A binder for this site on the DUF655 domain-containing protein faced a problem of mixed charge. Acidic helical surfaces lay alongside arginines, lysines, scattered leucines and exposed loop backbone, and any polar group that gave up its water needed a suitable partner in return.

Target: MSDTESGDDGEPAVVLDFLPHGKSEDDRPQYQKQPLAYAMGTEDFRLYEIVVGEETDVTFGDRIDVHSTDFDRVSVVEYDDLPSGAQSELDYAVEDLVEAEAGRFVDFYNEAQPITLRLHQLNLLPGIGKKLRNSILDERKRKPFESFEELEERVSGLHNPKEVLVERILEELSEDDLKYSRFVRREDQS

Starting nanobody: QVQLVETGGGLVQPGGSLRLSCTASGFKNRHRTMNWVRQAPGKGLEWLSGITGLRGNAYYADSVKGRFTISRDNAKNTLYLQMNSLQPDDTAVYFCARERRSVSEEIEYYWGQGTQVTVSS

Every structure and every verdict on binding here was predicted, and none was measured. Residues are numbered sequentially along each chain, and belong to the nanobody unless assigned to the target. Each mutant was built on and compared with the baseline, the best design up to that point.

## Mutant 1: positions 28, 57 and 102

With K28→T + N57→T + S102→E, computed binding went up. In CDR1, T28 gave up the lysine's salt bridge to target D80, while in CDR2, T57 preserved a hydrogen bond to target E163. In CDR3, E102 traded serine's bond to the backbone of target N123 for one to target K179, formed a salt bridge with target R168, and reached the target's L178 and Y180.

The pose also shifted, adding contacts at R30 and H31 and separating R101 from the target's E175 and D177. No single replacement could take the credit, and all three entered the baseline.

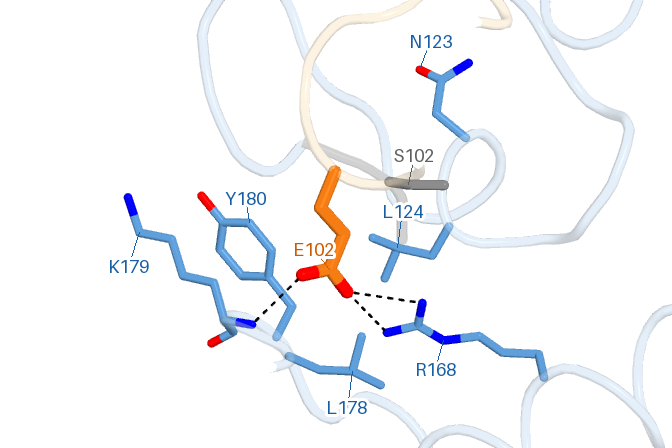
S102→E, with the old side chain in gray, the new one in orange, and target N123, L124, R168, L178, K179 and Y180 in blue. The close-ups each come from a single predicted structure, whose polar contacts are dashed; the description keeps to bonds found in a majority of the models.

## Mutant 2: position 102

E102→D was expected to enhance affinity, and it was carried forward. The shorter acid lost touch with target L178, but kept the salt bridge to target R168 and hydrogen-bonded to the target backbone at both K179 and Y180. That extra bond, made by a less flexible side chain, plausibly accounted for the gain.

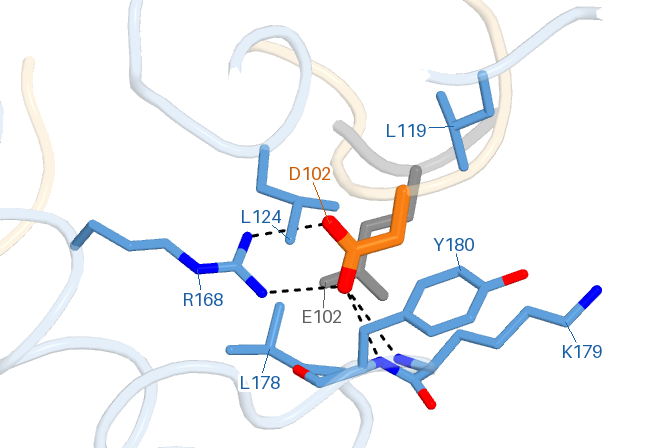
E102→D beside target L124, R168, L178, K179 and Y180.

## Mutant 3: position 55

Computed binding went down with R55→G. The CDR2 arginine had rested against target Y92 and paired with target E95, whereas glycine held no lasting contact. T52 and T57 also lost their hydrogen bonds to target E163, suggesting that the wider loop had loosened. Arginine stayed.

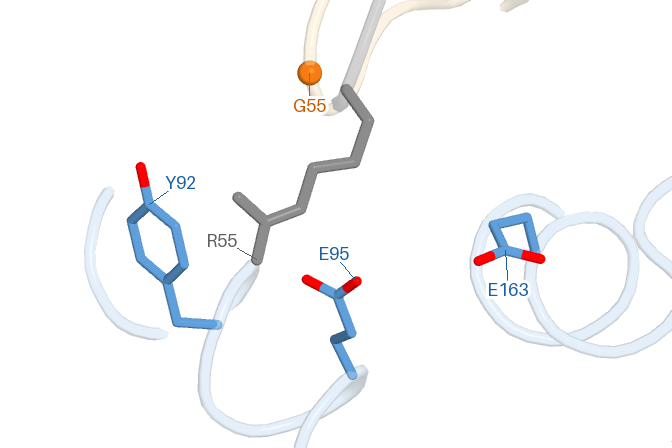
R55→G with target Y92, E95 and E163.

## Mutant 4: position 102

D102→R left computed binding about level, despite reversing the charge. Arginine abandoned aspartate's bonds to the target's R168, K179 and Y180 and instead bonded to the target backbone at N123, L125 and I128. Its neighbor R101 exchanged a salt bridge with target E167 for bridges with target E175 and D177. One polar network apparently substituted for another, and the baseline kept aspartate.

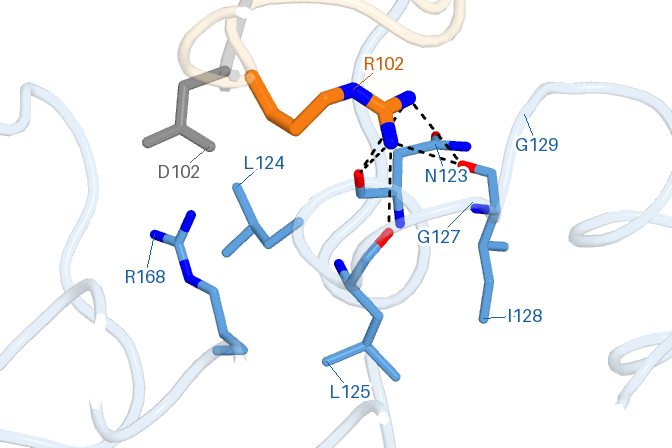
D102→R among target N123, L124, L125, I128 and R168.

## Mutant 5: position 33

T33→Y was expected to reduce affinity and was set aside. This CDR1 threonine had hydrogen-bonded to target E167 through both backbone and side chain. Tyrosine kept only the backbone bond and leaned on target P126, while R101 lost its salt bridge to target E167. The new contacts seemingly did not repay these losses around the carboxylate.

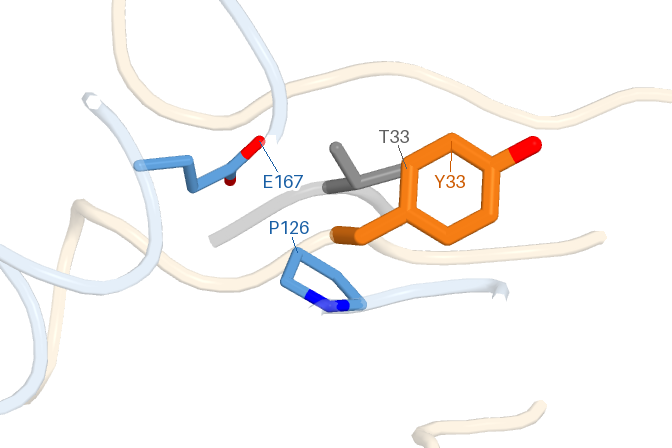
T33→Y next to target P126 and E167.

## Mutant 6: positions 54, 99 and 101

L54→F + E99→A + R101→Y sent computed binding down. In CDR2, F54 retained leucine's contacts and added target L170. In CDR3, A99 lost the hydrogen bond to the backbone of target G127, and Y101 preserved arginine's packing but not its salt bridges to target E167 and E171. The polar losses offered a likely explanation, though the three effects could not be separated. None of the replacements was kept.

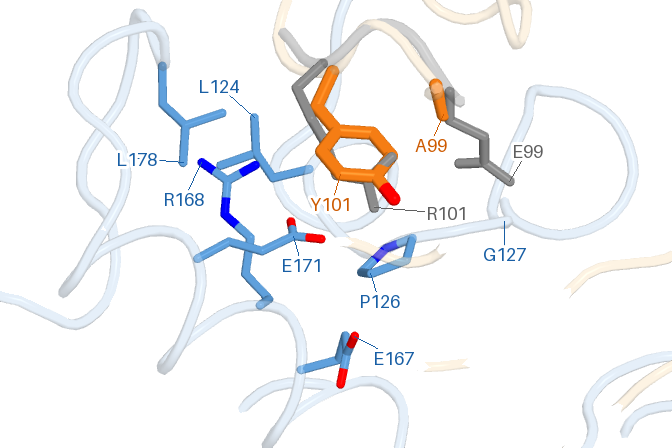
R101→Y and E99→A with target P126, G127, E167, E171 and L178.

## Mutant 7: position 31

H31→F made no appreciable difference to predicted affinity. The CDR1 histidine had hydrogen-bonded to target D91 and S174, while phenylalanine lay against target L170, E171 and S174. T57 also lost its bond to target E163. Packing may have offset the missing hydrogen bonds, and histidine remained in the baseline.

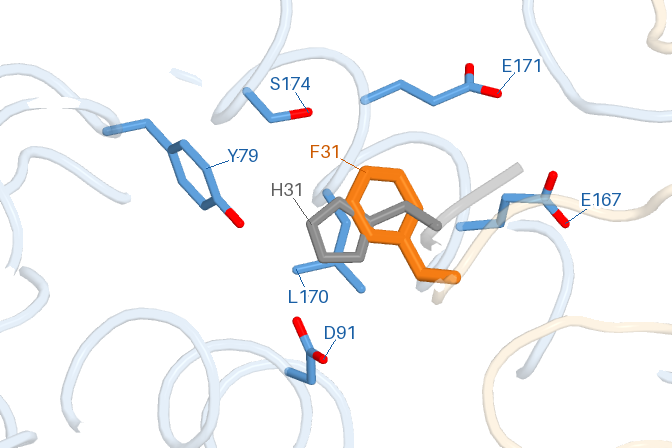
H31→F amid target Y79, D91, L170, E171 and S174.

## Mutant 8: positions 30, 54 and 107

With R30→E + L54→Y + I107→H, computed binding went down sharply, and the baseline stood. In CDR1, E30 still bonded to target Y79 but lost the bond to the backbone of target Q87 and the salt bridge to target D91. Y54 left leucine's patch on target D91, Y92 and E95 for target E163, V166, E167 and L170. In CDR3, H107 covered the same target loop as isoleucine, G127 to G129. Charge reversal near an acid and the relocation of residue 54 were both plausible causes, but neither was tested alone.

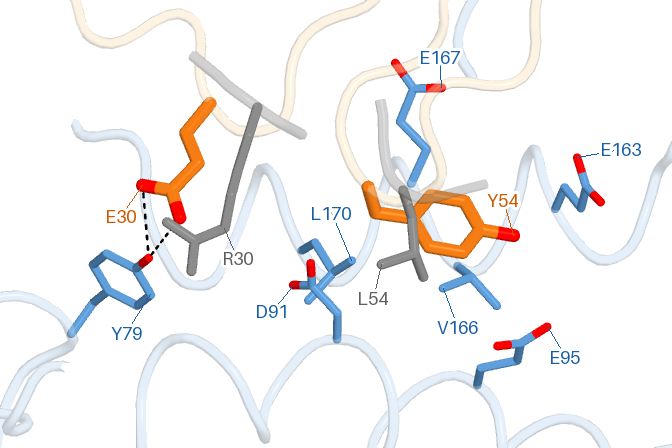
L54→Y and R30→E with target Y79, D91, E95, E163, V166, E167 and L170.

## Mutant 9: position 104

Reduced affinity was expected from S104→P, so serine was retained. It had only grazed target L119 and N123. Proline made contact with target R118, but the adjacent E105 lost its backbone hydrogen bond to target N123 and its salt bridge to target R133. Proline restricts backbone geometry and may have disturbed this part of CDR3.

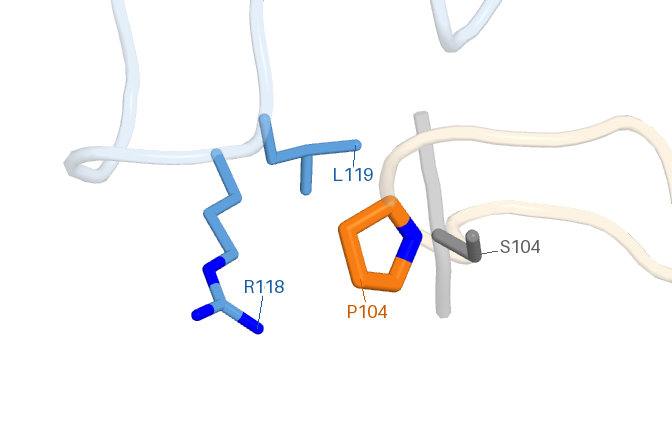
S104→P near target R118 and L119.

## Mutant 10: position 102

D102→S brought computed binding down and was not adopted. Serine offered only a hydrogen bond to the backbone of target N123, in place of aspartate's packing, backbone bonds and salt bridge to target R168. R101 also switched from target E167 to target D177. A small hydroxyl probably could not sustain a network like that of either aspartate or arginine.

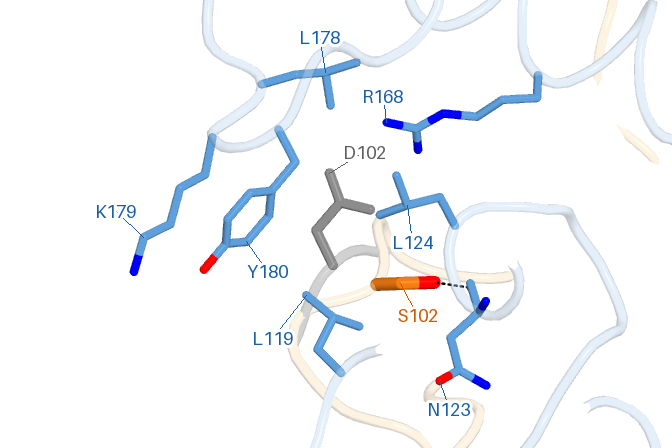
D102→S beside target N123, L124, R168, K179 and Y180.

## Mutant 11: position 105

After E105→S, computed binding was essentially unchanged. The salt bridges to target K130 and R133 disappeared, while the backbone-to-backbone hydrogen bond with target K130 survived. Ion pairs can cost as much in lost hydration as they return in attraction, which may have applied here. The baseline kept glutamate.

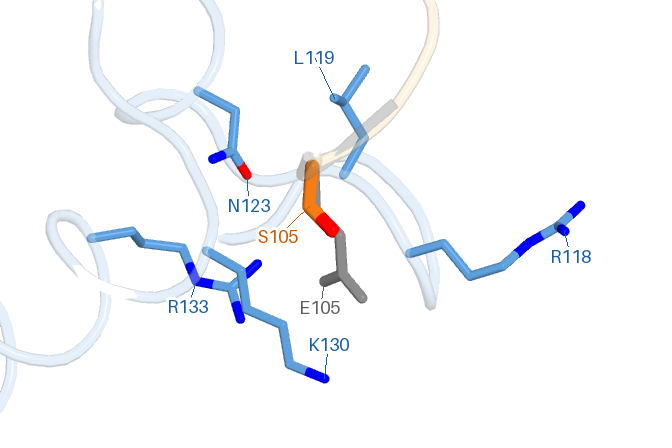
E105→S with target R118, N123, K130 and R133.

## Mutant 12: position 52

T52→N was expected neither to enhance nor to reduce affinity. Asparagine stayed against target E163 but moved its hydrogen bond from that residue to target E167. This looked like an even exchange for CDR2, and threonine stayed.

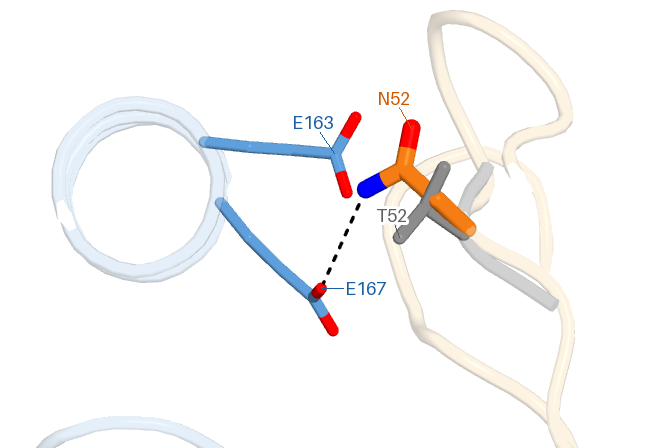
T52→N next to target E163 and E167.

## Mutant 13: position 29

Computed binding went up with N29→F, which joined the baseline. Asparagine had only brushed target S174 and E175, and phenylalanine had no persistent target contact, so its own contacts did not explain the result. The effect may have been indirect, through the shape of CDR1: T28 now touched target S174 and bonded through its backbone to target E175, although R32 lost its salt bridge to that glutamate.

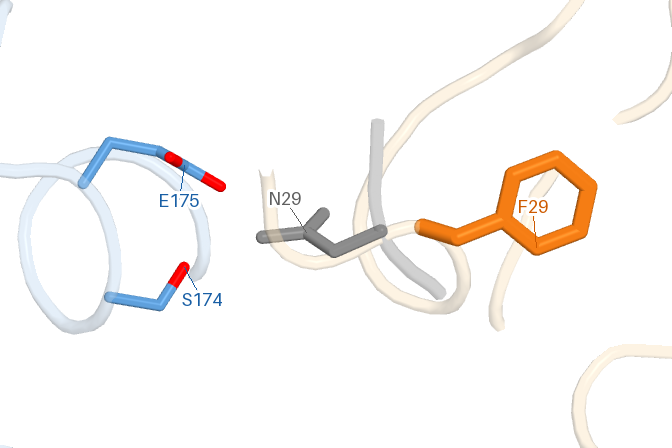
N29→F near target S174 and E175.

## Mutant 14: position 102

D102→T was expected to reduce affinity. Like serine, threonine bonded to the backbone of target N123 and forfeited the links to target R168, K179 and Y180. It lay against target N123 and L124, but this apparently fell short as compensation, and T28 lost its target contacts as well. Aspartate was retained.

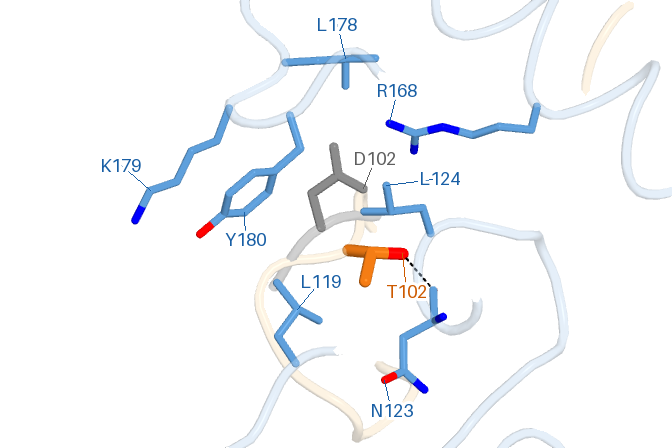
D102→T among target N123, L124, R168, K179 and Y180.

## Mutant 15: position 57

Computed binding held roughly steady with T57→Y. Tyrosine replaced the hydrogen bond to target E163 with packing against target N160 and E163, while the backbone of R55 picked up a bond to that glutamate. These changes seemed to cancel, and the replacement was not carried forward.

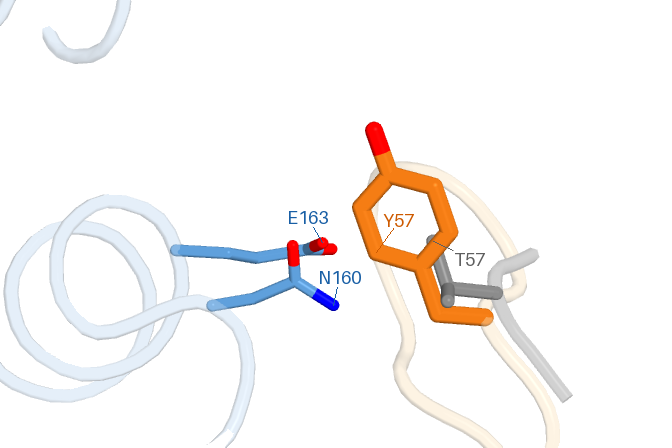
T57→Y beside target N160 and E163.

## Mutant 16: position 105

E105→R left predicted affinity about where it had been, and glutamate stayed. Arginine lost the salt bridges and placed a positive charge near target K130, yet kept the packing against target R118 and K130 and the backbone-to-backbone bond. Together with the serine result, this suggested that the main chain mattered more here than the charge.

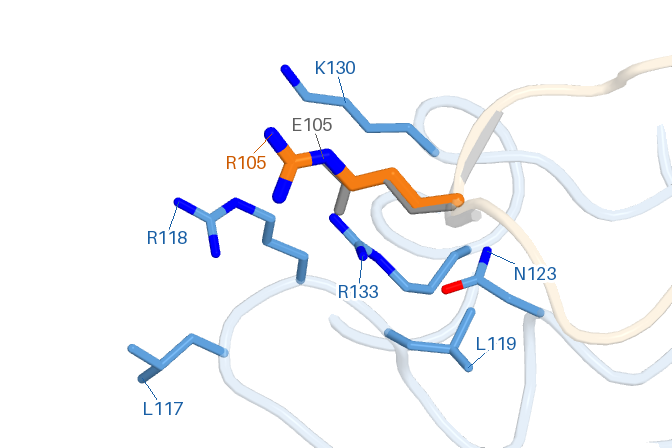
E105→R with target R118, N123, K130 and R133.

## The final design and what the predictions favored

The best design was mutant 13, which differed from the start by K28→T + N29→F + N57→T + S102→D. Its computed binding was far stronger than that of the start, and its interface was predicted with confidence.

Final nanobody: QVQLVETGGGLVQPGGSLRLSCTASGFTFRHRTMNWVRQAPGKGLEWLSGITGLRGTAYYADSVKGRFTISRDNAKNTLYLQMNSLQPDDTAVYFCARERRDVSEEIEYYWGQGTQVTVSS

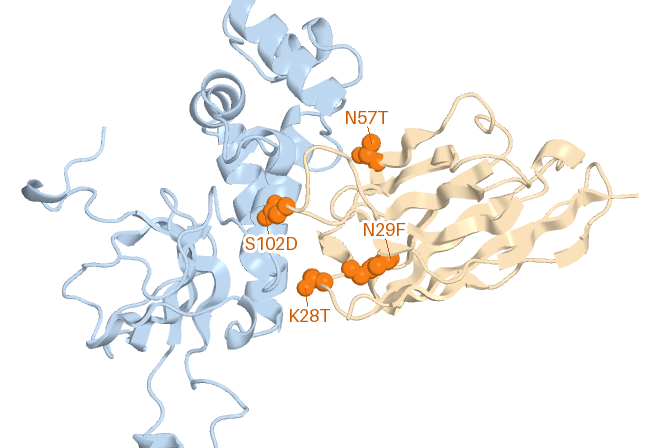
The final complex, with the target in pale blue, the nanobody in pale orange, and side chains that differ from the start as orange spheres.

The predictions favored meeting the target's acids with arginines and small hydrogen-bond donors. R30 and H31 engaged target D91, R55 engaged target E95, and T52 and T57 bonded to target E163. T33 and R101 shared target E167, while R32 and R101 paired with target E171. Nonpolar contact came from L54 near target Y92 and I107 along the target's G127 to G129 loop, though neither was varied alone.

At position 102, the preferred residue was aspartate, a short acid that reached target R168 and nearby backbone. Arginine did about as well through different bonds, while glutamate, serine and threonine did less well. Phenylalanine was favored at 29, perhaps for its effect on the loop. There was latitude for phenylalanine at 31, asparagine at 52, tyrosine at 57, and serine or arginine at 105.

The predictions disfavored glycine at 55, tyrosine at 33 and proline at 104. They also disfavored both combinations that put an aromatic ring at 54 while removing a salt-bridging arginine at 30 or 101.